# Side-chain replacements in a minibinder against a cupin domain

The target is the (S)-ureidoglycine aminohydrolase cupin domain-containing protein from Actinomycetes.

Target sequence: MADVALEPLDAGEAAPATALQPLGTLGGLEIGVWEMAPGEARDTEAEEVFVVVSGRGRIEIADVVVELEPGVIVRLAEGARTRWIVTETLRKVYLTTA

Starting minibinder: MKISSTREAIEKKGKTYFIELILVQKKNSAIFSMKTISEKGKILLDKSFEFTDESSFSEVIEPFKEIYEDFQKILNQ

Computed backbone of the complex, before any changes:
């Protein structure tokens, strides 16, 4: 399972552990599972839709806060700047442009 | 033909469910499936959609969302 780089919020702290399990890529699309351990990080996103399958946290996108729990669906525009705040190891199923 | 899958147990409202995600990939097409299974083994949700090497994000996002809308309904009942 490959790690996905995240930007840490505080200097000198390690980014929260993440894991990526691509299920497959076909054409310009990828489906897979992404996991983040408890912690906070920022990212810049590709165009994506995801559903939380386990865990808890929240994602901040500009002025919008979305609480994350199993069953929540979020769409991310290409280039969206996000802040992830994970309180229980979060796993999401994603569909993204690759 | 390649099959990739993963399974996870989740708890909601004191009940345990199993979520099984399956991608079956052929040369030019793939089928993504999600099963939600009760702790007694009953399949509560078994939905899938197909996409191809010519599918765009906008074409696939709606069937992707439909699977998870049904998933959400199961978890909130």

All structures and binding effects described here come from computation, not measurement.

## Trial 1: A9R+D53M

In the starting binder, the first template, strand residue A9 has no steady target contact and loop residue D53 rests on target L26. With A9R+D53M, the template is predicted to be outperformed. R9 grazes target S54, M53 covers target L26 and G27, and binder K12 gains a hydrogen bond to the backbone of target P70. Neither replacement can be credited alone; both enter the template.

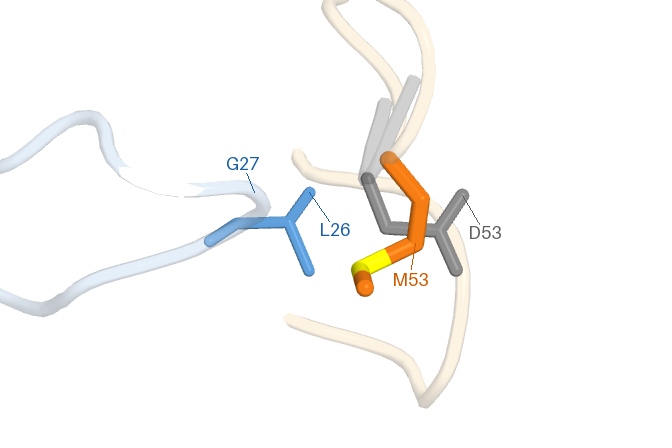
D53M beside target L26 and G27, with the old side chain gray, the new one orange and target residues blue. Throughout, dashed lines are the polar contacts of just the one model drawn; the description keeps to bonds found in a majority of the models.

## Trial 2: I10W+N28V+S55H+V60Y

Binder I10 touches target V53, N28 grazes target L26, S55 grazes target G27 and L29, and helical V60 meets target L29 and L95. The variant seems, in prediction, to bind far less strongly than the template. No reliable pose emerges. Large aromatic rings may crowd sites that suit smaller side chains.

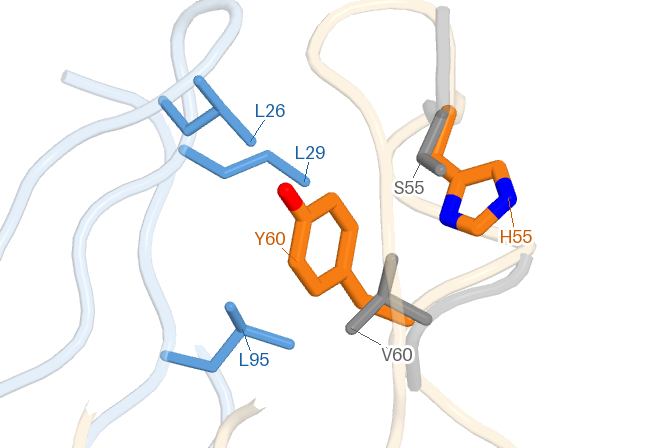
V60Y and S55H laid onto the template's pose, near target L26, L29 and L95.

## Trial 3: Q25E+T52G

On the binder's strands, Q25 hydrogen-bonds to the backbone of target T25, and T52 brushes target L26. The pair reduces predicted affinity. G52 still brushes that leucine, but E25 loses the bond, perhaps because a carboxylate cannot donate a hydrogen bond as an amide can. Glycine may also loosen its strand.

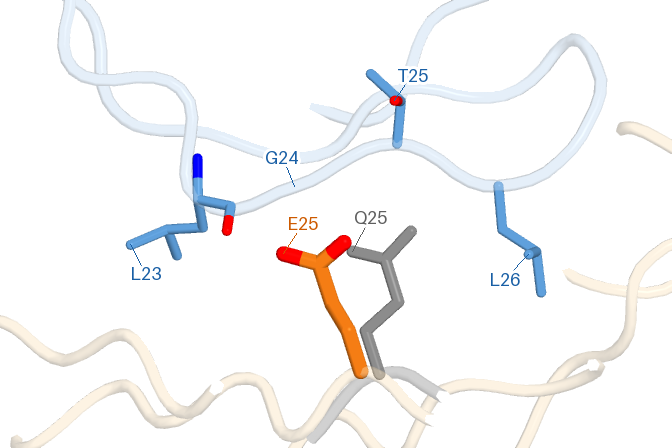
Q25E beside target L23, G24, T25 and L26.

## Trial 4: F51L+F71R

Binder strand residue F51 lies against target L26, L29 and I31, and helical F71 against target V51. Of note, these replacements greatly weaken computed affinity. The variant cannot be placed with confidence. A smaller side chain at one hydrophobic patch and a charge at another could each contribute.

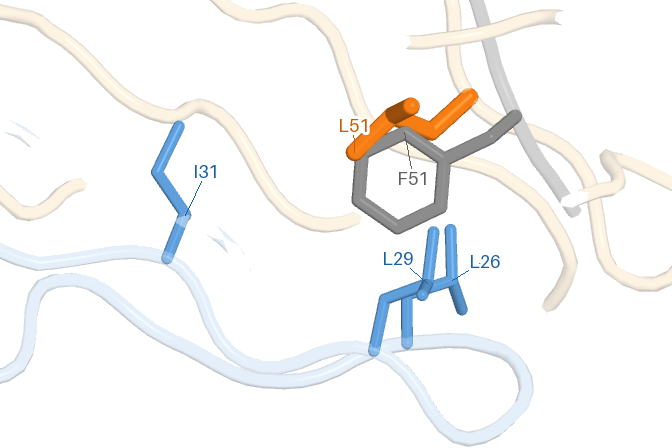
F51L with target L26, L29 and I31.

## Trial 5: I10L

I10, on the binder's first strand, contacts target V53. When I10L is applied, binding should stay about the same. L10 only skims target V53 and S54, suggesting that close packing here is dispensable. The template stands.

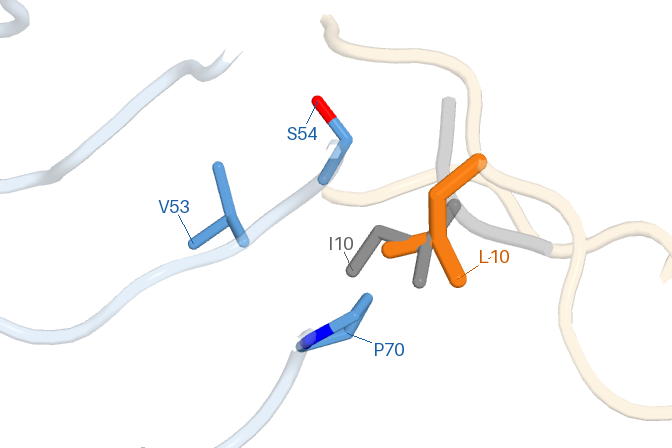
I10L with target V53, S54 and P70.

## Trial 6: F18Y+T52K+F57Y+V60A

Binder F18 has no steady partner, and T52 brushes target L26. On the helix, F57 spans target L29, E47 to V49, L95 and T97, while V60 shares both leucines. Introduce these replacements and the prediction is a steep decline in binding. Without a dependable pose the cause is unclear, though alanine may underfill the space against those leucines.

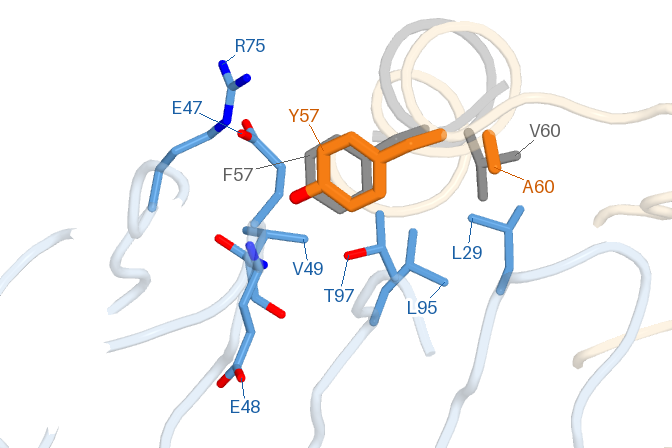
F57Y and V60A near target L29, V49 and L95.

## Trial 7: Y68L

Y68, on the binder's helix, touches target V51, G71, V72 and I73. If Y68L goes ahead, the template is expected to be far outperformed. L68 settles against target F50, V51 and I73, while binder F64 gains target I31 and leaves V93. Leucine probably fits this nonpolar strand surface better than the bulkier, hydroxyl-bearing tyrosine. It joins the template.

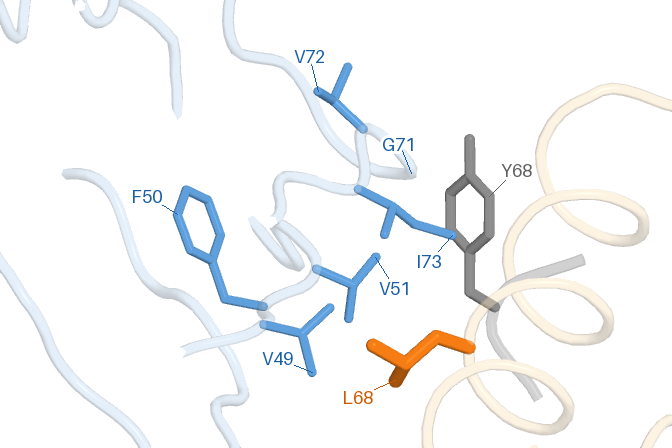
Y68L among target F50, V51, G71, V72 and I73.

## Trial 8: F64L

One helical turn away, binder F64 contacts target I31, V49, Y94 and L95. The modelled F64L variant appears to bind far less strongly than the template. L64 retains only target L95, and binder L68 loses target F50. The ring's breadth is probably needed to bridge these strands.

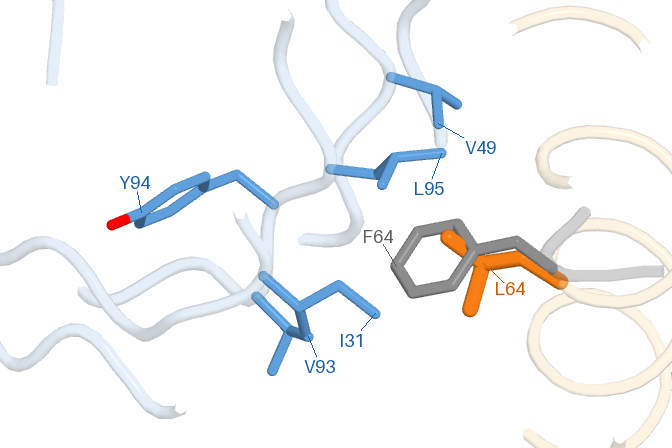
F64L with target I31, V49, V93, Y94 and L95.

## Trial 9: I19L+M53D+I61A+K65L

Binder strand residue I19 grazes target V53 and V93, and M53 covers target L26 and G27. On the helix, I61 meets target V49 and R75, while K65 just reaches that valine. The combination enhances predicted affinity and becomes the template.

L19 now rests on target V53, D53 keeps target L26, and A61 skims target L95. L65 takes over target V49 and R75, plausibly suiting the valine and the arginine's aliphatic stem better than lysine does, although no replacement is isolated.

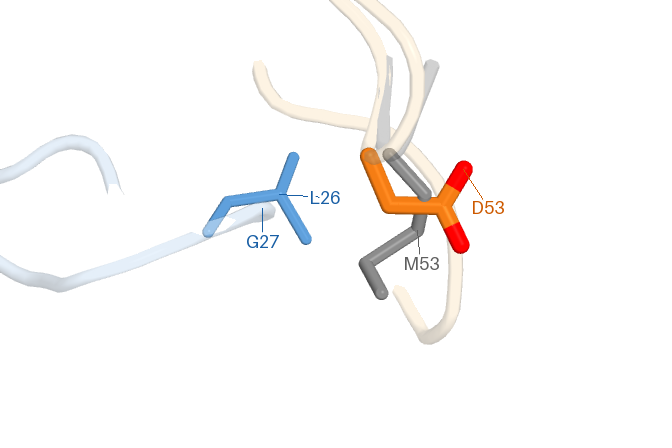
M53D beside target L26 and G27.

## Trial 10: D53K

Binder loop residue D53 leans on target L26. Note that D53K leaves computed affinity essentially as it is. K53 makes the same contact, so charge seems unimportant here. The template keeps aspartate.

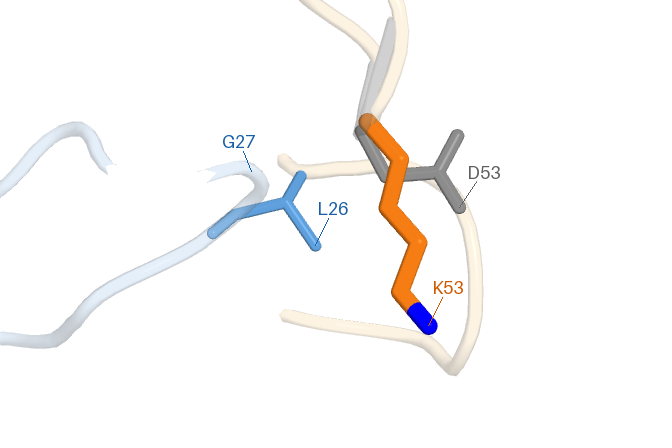
D53K beside target L26 and G27.

## Trial 11: R9L+I10L+D53S+L65I

Binder R9 grazes target V53 and S54, I10 touches target V53, D53 target L26, and L65 target V49 and R75. With these replacements applied, predicted binding persists about unchanged. L9 has no steady contact, L10 and S53 keep their partners, and I65 holds only target V49. These positions appear tolerant, and the template stays.

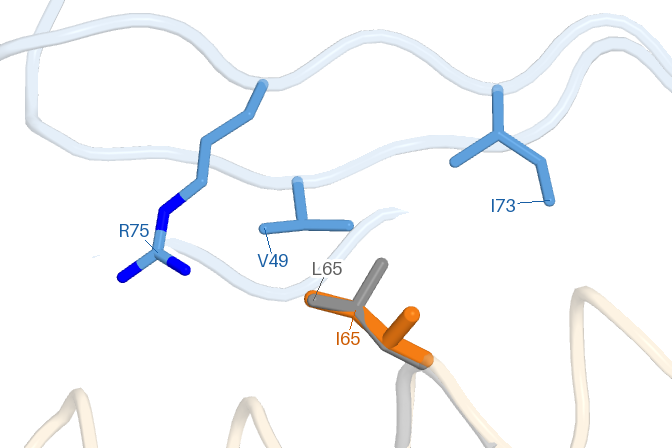
L65I with target V49, I73 and R75.

## Trial 12: N28F+A61W+L65D+L68I

Binder N28 and A61 skim target L26 and L95, respectively. L65 meets target V49 and R75, and L68 target F50, V51 and I73. Make these replacements and the computed result is a decline in binding.

F28 remains marginal, W61 covers target V49 and R75, and binder D65 and E69 form salt bridges with that arginine. However, I68 misses target F50, and binder F57 loses target E48 and V49. The new ion pairs apparently do not repay the disturbed packing.

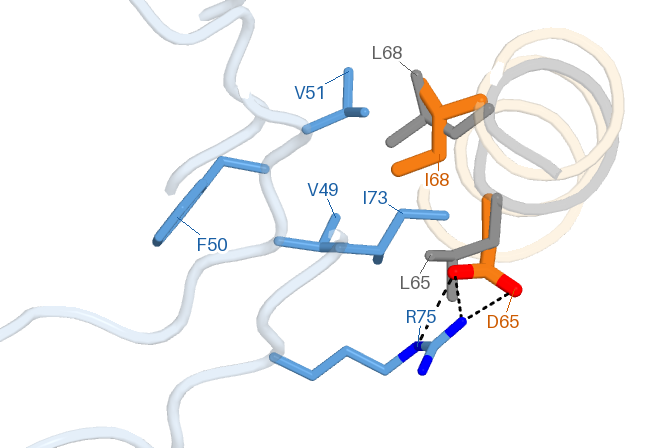
L68I and L65D with target V49, F50, V51, I73 and R75.

## Trial 13: A30S

A30, on the binder's third strand, lightly touches target L26. If A30S is made, the template is predicted to remain the better binder. S30 presses closer to that leucine, while binder L19 loses target V53. A hydroxyl against a nonpolar side chain may shed water without compensation.

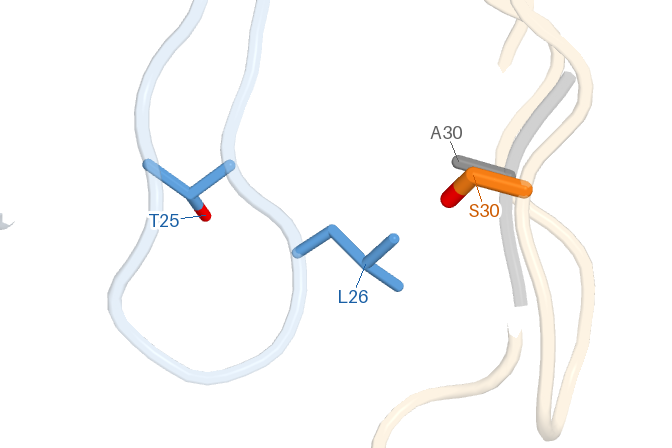
A30S beside target T25 and L26.

## Trial 14: E8Q+L21V+N28F+F32I

Binder E8 touches target V53 and forms a salt bridge with target R91. L21 meets target L23 and V93, N28 grazes target L26, and F32 contacts target I31. By computation, this variant seems to bind about as strongly as the template, which is retained.

Q8 hydrogen-bonds to target R91 and touches target V33 and V53. V21 keeps only target L23, while F28 and I32 keep their partners. The salt bridge appears replaceable in this combination.

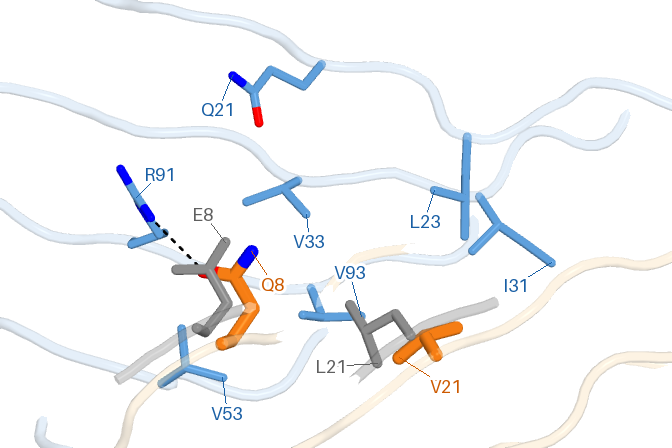
E8Q and L21V with target L23, V33, V53, R91 and V93.

## Trial 15: Q72S

Binder helix residue Q72 hydrogen-bonds to the backbone of target G71 and touches target I73. The replacement is neutral for predicted affinity and is not adopted. S72 lies against target G71 instead of I73 and preserves the bond, which may explain the tolerance.

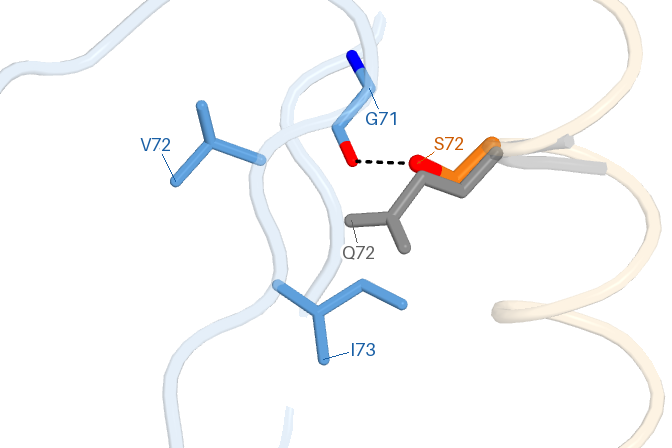
Q72S beside target G71, V72 and I73.

## Trial 16: K2E+D53E+F57Y+Q72S

Binder K2 has no steady partner, D53 touches target L26, and Q72 engages target G71 and I73. F57 spans target L29, E47 to V49 and L95 to T97. These replacements leave modelled affinity about where it is, and the template stands.

E2 stays free, E53 keeps target L26, and S72 keeps its bond. Y57 retains most of the ring's contacts and hydrogen-bonds to the backbone of target V49. Tyrosine alone therefore seems unlikely to explain trial 6.

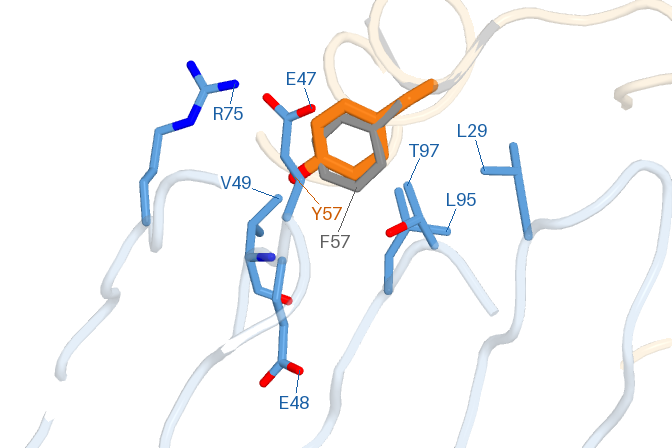
F57Y among target L29, E47, E48, V49, L95 and T97.

## Trial 17: N28L

Binder loop residue N28 scarcely reaches target L26. When N28L is applied, binding is expected to hold steady. L28 makes the same glancing contact, probably too peripheral for added hydrophobicity to matter. The template is unchanged.

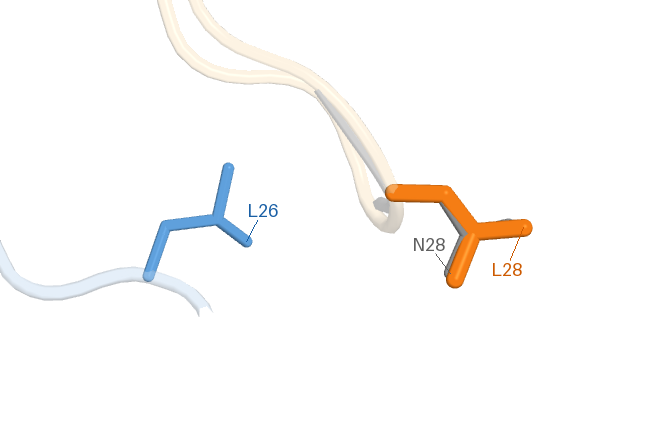
N28L beside target L26.

## The resulting design

The best design overall is that of trial 9, predicted to bind far better than the start. It carries A9R+I19L+I61A+K65L+Y68L, position 53 having returned to aspartate.

Final sequence: MKISSTRERIEKKGKTYFLELILVQKKNSAIFSMKTISEKGKILLDKSFEFTDESSFSEVAEPFLEILEDFQKILNQ

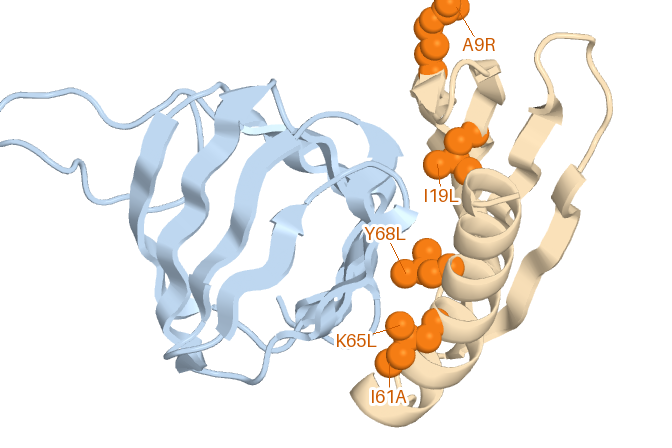
The final complex, with the target pale blue, the binder pale orange and side chains that differ from the start as orange spheres.

## What this target wants from a binder

The predictions favor a hydrophobic helix face fitted to the target's strands. The clearest preferences are binder L68, against target F50, V51 and I73, and binder F64, across target I31, V49, Y94 and L95. Fit is local: leucine improves on a ring at the first site but falls far short of one at the second. Grouped replacements also support, less directly, phenylalanine or tyrosine at binder position 57, leucine or isoleucine at 65, and keeping binder F51, V60 and F71.

Around this core, binder S4, K12, Q25 and Q72 hydrogen-bond to the target's backbone, with serine also serving at 72. Binder loop positions 28 and 53 accept varied chemistry. The predictions disfavor shrinking binder F64 or putting serine at 30 and, more tentatively, trading hydrophobic packing for charge or giving up the hydrogen bond of binder Q25.